Client: The target is an ABM domain-containing protein from Actinomycetes: MSEVIVVATISPKPGEEQAVRDAVLKAIPQVHDEPGCGKYALHEATGDSTDLVMIERWESTEALATHGSAPALTELGKAIGGLLAGPLDVRTFTAVPAGQDDKGAI

The starting nanobody, numbered sequentially, is: ELQLVESGGGLVQAGGSLTVSCAASGFTISGRIMHWSRQAPGKERELVATIFSPRQLYYADTVKGRFTISRDNAKNTLYLQMNSLKPEDTAMYYCARNFYSDEAFSYWGQGTQVTVSG

Consultant: All structures and binding outcomes here are computed rather than measured.

Client: The first trial is Y100N, in the binder's CDR3. The tyrosine rests against target L73, L88 and V90. What happens?

Consultant: The replacement is predicted to diminish binding greatly. Asparagine only grazes target G68, and binder S101 loses its backbone hydrogen bond to that glycine. A short polar side chain probably cannot cover this hydrophobic patch.

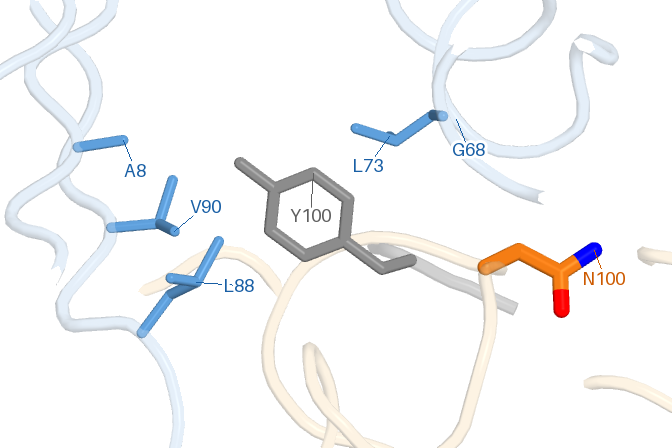
Y100N, with the old side chain gray, the new one orange, and target G68, L73, L88 and V90 blue. Throughout, dashed lines are the polar contacts of just the one model drawn; only those that persist from model to model count as bonds in the text.

Client: What about D102V, where the CDR3 aspartate lies against G77 in a target helix?

Consultant: It is predicted to boost binding, and this variant becomes the parent sequence for further edits. Valine contacts target L73, whose nonpolar surface likely suits it better than a charged group.

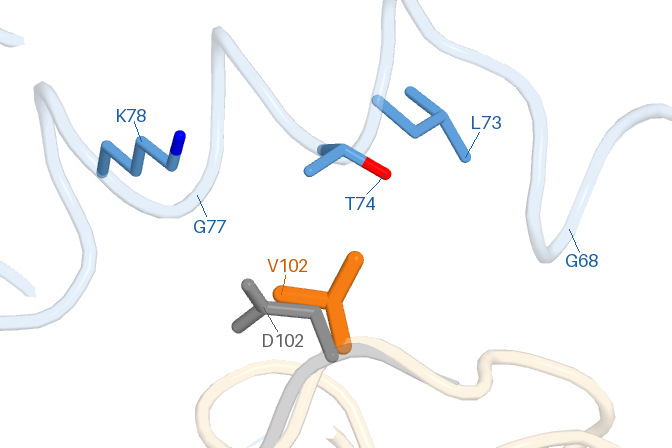
D102V beside target L73, T74 and G77.

Client: And E103D? That CDR3 glutamate has no lasting contact with the target.

Consultant: Predicted binding is essentially unchanged, so E103 stays. Aspartate makes no stable contact either and has the same charge, which may explain the indifference.

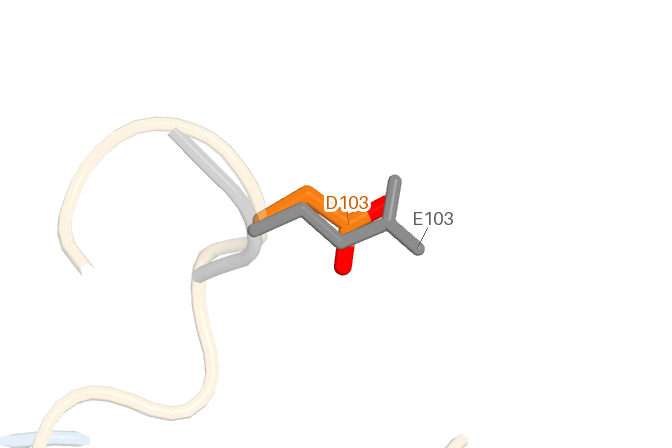
E103D, with no target residue near enough to draw.

Client: Next is Y58T+F99N. Y58 in CDR2 touches target E62 and A65, while F99 in CDR3 meets target L64, G68 and V90.

Consultant: The pair is predicted to diminish binding. Threonine keeps both neighbours. Asparagine trades the ring's packing for a hydrogen bond to the target's L64 backbone. Lost hydrophobic contact seems the likelier cause, though neither replacement is tested alone.

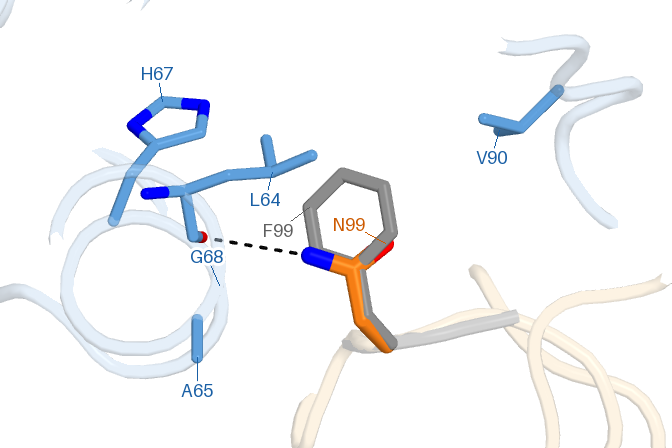
F99N among target L64, G68 and V90.

Client: How does F105R fare? This CDR3 phenylalanine sits among target L76, G77, I80, L84 and L88, with a backbone hydrogen bond to L88.

Consultant: It is predicted to diminish binding sharply. Arginine finds no steady partner, the binder shifts, and its Y100 leaves target L73, L88 and V90. A charge is probably unwelcome among so many aliphatic side chains.

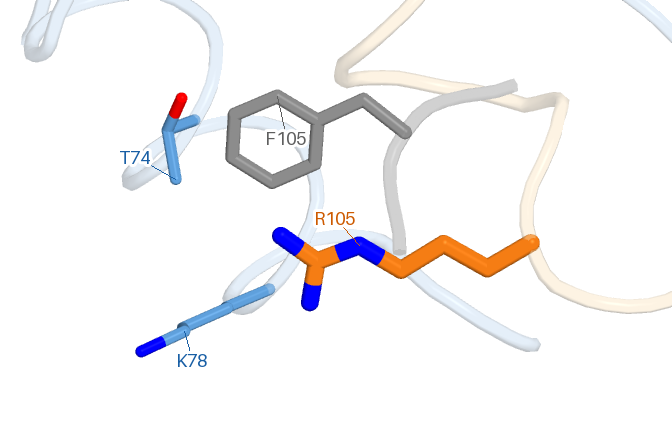
F105R near target T74 and K78, with the old binder laid onto the new pose.

Client: Consider Q56N+N98L. Q56 in CDR2 touches target M1 and hydrogen-bonds to T61. N98 in CDR3 bonds to the target's L88 backbone and touches V90.

Consultant: Together they are predicted to diminish binding greatly. N56 still touches target T61, but L98 only brushes L88 and V90, and both hydrogen bonds disappear. Leucine's side chain cannot form one, although either loss could matter.

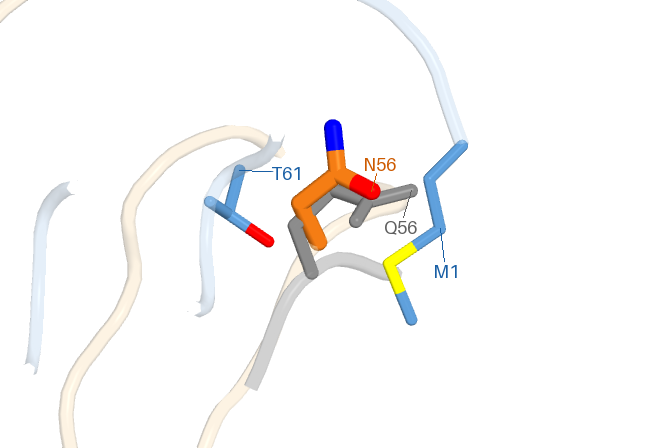
Q56N beside target M1 and T61.

Client: What of N98Y+F105M? Both original residues bond to the target's L88 backbone, and F105 occupies the hydrophobic pocket beside it.

Consultant: This trial is predicted to diminish binding severely. The variant cannot be placed reliably on the target, so there are no contacts to explain the result or divide the blame.

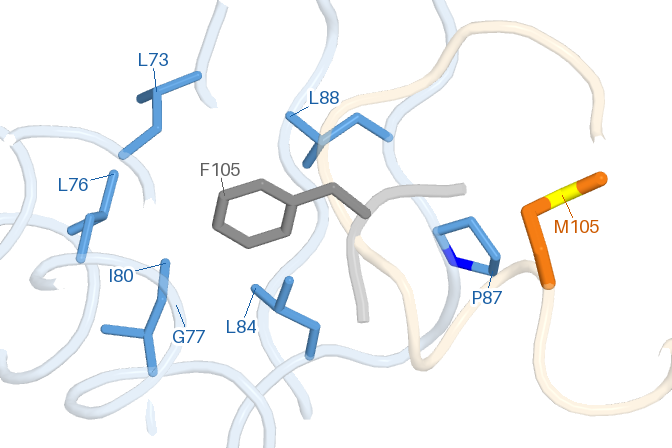
F105M near target L76, I80, L84 and L88, with the variant laid onto the earlier design's pose.

Client: And Y58K+F105W, changing the tyrosine against target E62 and A65 along with that pocket phenylalanine?

Consultant: The combination is predicted to diminish binding. Lysine hardly reaches those two residues. Tryptophan keeps the backbone bond and most of the pocket, gaining target L73 but losing L84. Elsewhere, binder R32 gains contacts while F52 and F99 lose some. The larger ring may disturb the fit, but lysine could also be responsible.

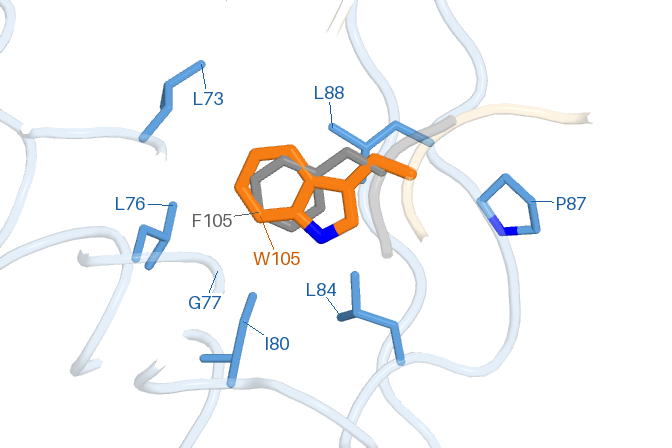
F105W among target L73, L76, I80, L84 and L88.

Client: Then Y100F+F105M. In the parent sequence Y100 touches target G68, L73, L88 and V90, and F105 fills its pocket.

Consultant: These are predicted to diminish binding greatly. The binder shifts, with F100 just skimming target G68. M105 keeps much of the pocket but loses target L76 and the backbone bond to L88. The missing hydroxyl, the flexible methionine or both may unsettle the loop.

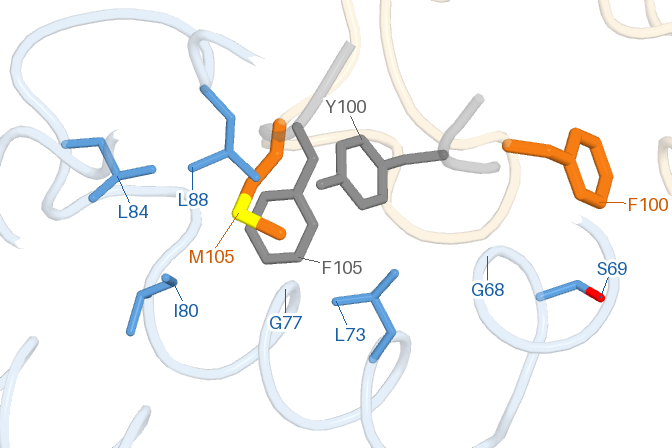
Y100F+F105M with target G68, L73, I80 and L88.

Client: What does R32Y+S101L do? R32 in CDR1 now only grazes target D89, and S101 in CDR3 shares a backbone hydrogen bond with target G68.

Consultant: It is predicted to boost binding, and both replacements join the parent sequence. Leucine keeps the bond and leans on target S69, while binder F99 gains target H67. Y32 has no consistent contact. Added packing may help, but so might removing a positive charge near target R91.

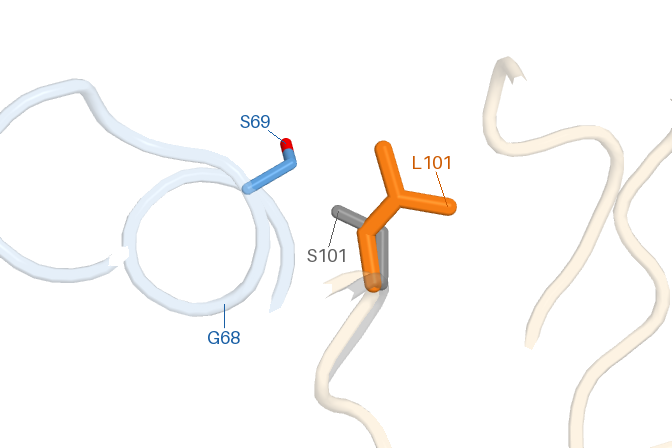
S101L beside target G68 and S69.

Client: How about N98V+L101S? N98 bonds to the target's L88 backbone and touches V90, while L101 contacts target G68 and S69.

Consultant: That pairing is predicted to diminish binding steeply. Serine keeps the leucine's contacts, whereas valine retains target V90 but loses the hydrogen bond. This suggests N98V is the costlier change, without isolating it.

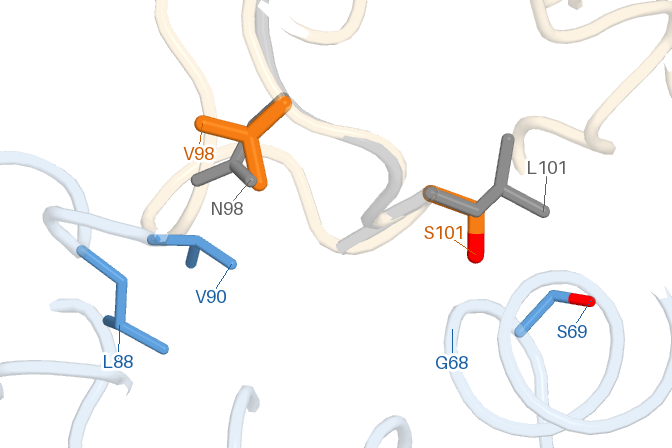
N98V+L101S with target G68, S69, L88 and V90.

Client: Next comes F52L+Y100M. F52 in CDR2 lies against target T61, L64 and A65, and Y100 against target L73, L88 and V90.

Consultant: The two are predicted to boost binding and are carried forward. L52 meets target V4 and T61, and M100 keeps target L73 and L88. Binder Y32, I33 and framework L47 pick up target R91, T92 and A65, respectively. Slimmer nonpolar side chains may let the surfaces settle together. Neither earns sole credit, but position 100 apparently can do without a ring.

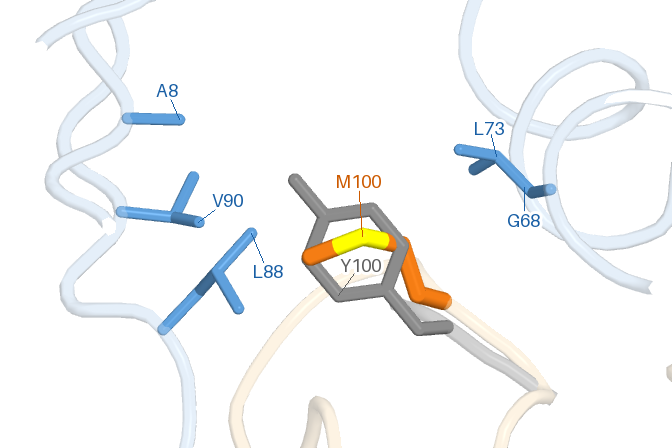
Y100M among target L73, L88 and V90.

Client: And V102L+F105N? V102 touches target L73 and G77, and F105 still sits in the pocket around target I80.

Consultant: They are predicted to diminish binding drastically, and no dependable bound arrangement emerges. A small polar residue in the hydrophobic pocket is the natural suspect, though no contacts can confirm that.

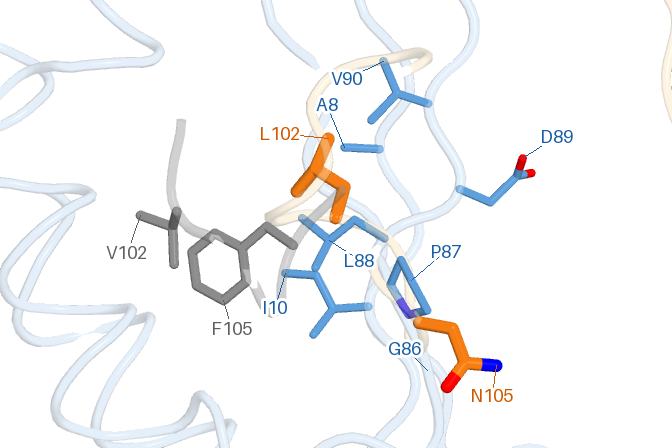
V102L+F105N near target P87, L88 and V90, with the variant laid onto the earlier design's pose.

Client: What about F99L+L101A? F99 covers target L64, H67, G68 and V90, while L101 bonds to target G68 and touches S69.

Consultant: This variant is predicted to diminish binding greatly. L99 keeps only target L64, and alanine holds the backbone bond but loses S69. Both remain nonpolar, so reduced size or altered shape is the probable cause.

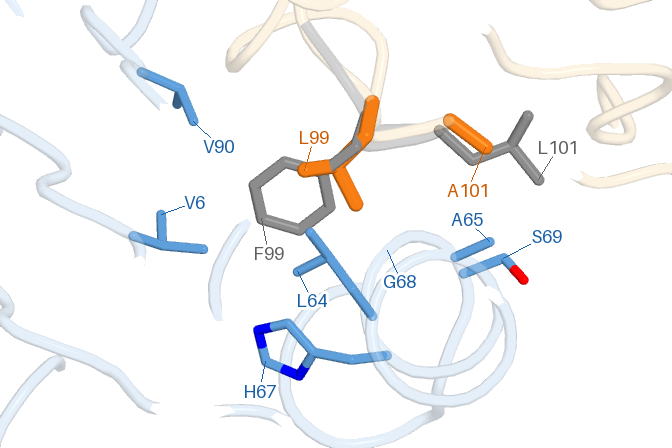
F99L+L101A with target L64, H67, G68, S69 and V90.

Client: Take L52F+V102T. L52 contacts target V4 and T61, and V102 contacts target L73 and G77.

Consultant: The trial is predicted to diminish binding. Phenylalanine returns to target T61, L64 and A65, while binder L47 and Y58 each lose a contact. Threonine swaps valine's packing for a hydrogen bond to the target's L73 backbone. Extra bulk at 52 or polarity at 102 could account for it.

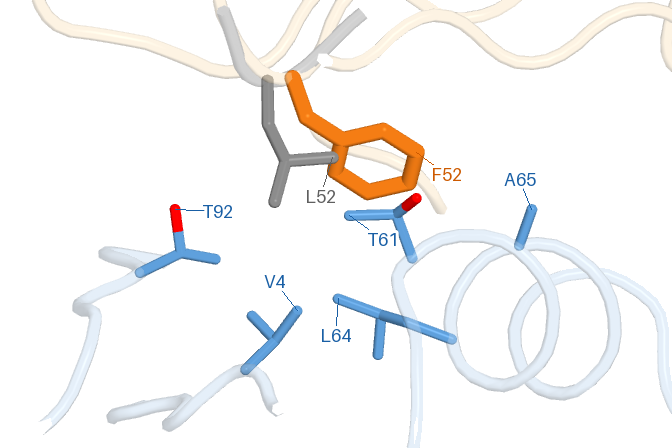
L52F among target V4, T61, L64 and A65.

Client: And G31R, where the CDR1 glycine just brushes target R91?

Consultant: Predicted binding stays about level, so G31 remains. Arginine also makes only glancing contact with R91, suggesting a peripheral position.

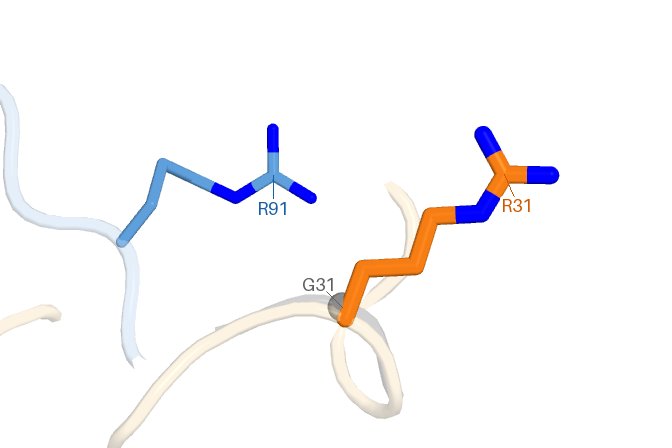
G31R beside target R91.

Client: Which design comes out best overall?

Consultant: The one carrying R32Y+F52L+Y100M+S101L+D102V. These replacements are predicted to boost binding greatly over the start, with a confidently modelled interface. Its sequence is: ELQLVESGGGLVQAGGSLTVSCAASGFTISGYIMHWSRQAPGKERELVATILSPRQLYYADTVKGRFTISRDNAKNTLYLQMNSLKPEDTAMYYCARNFMLVEAFSYWGQGTQVTVSG

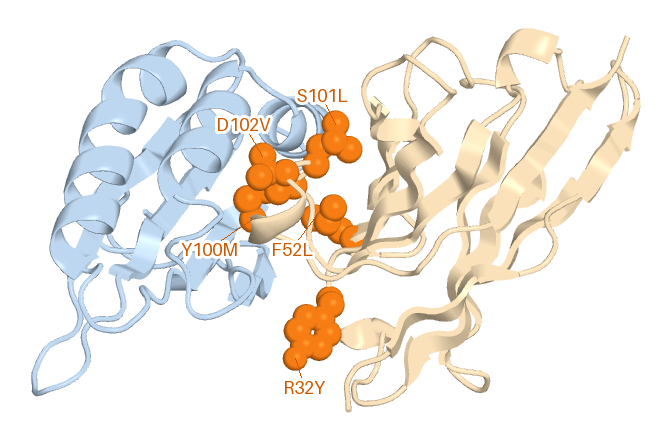
The whole final complex, with the target pale blue, the binder pale orange, and side chains that differ from the start as orange spheres.

Client: What does this target want from a binder?

Consultant: The predictions favor a largely hydrophobic CDR3, held by backbone hydrogen bonds from binder positions 101 and 105 to target G68 and L88. They prefer phenylalanine at 105, in the pocket of target L76, I80, L84 and L88, and at 99, between target L64 and V90. Methionine at 100 and valine at 102 cover target L73, and leucine at 101 rests on target S69. Asparagine looks worth keeping at 98, although it is only replaced in pairs and the final model shows just its packing against target V90. In CDR2, leucine at 52 and tyrosine at 58 line the target helix around T61 and A65.

They disfavor charge at 105, a small polar residue at 100 and aspartate at 102. Less certainly, because the evidence comes from paired replacements, they also discourage shrinking F99 or exchanging F105 for methionine, tryptophan or asparagine.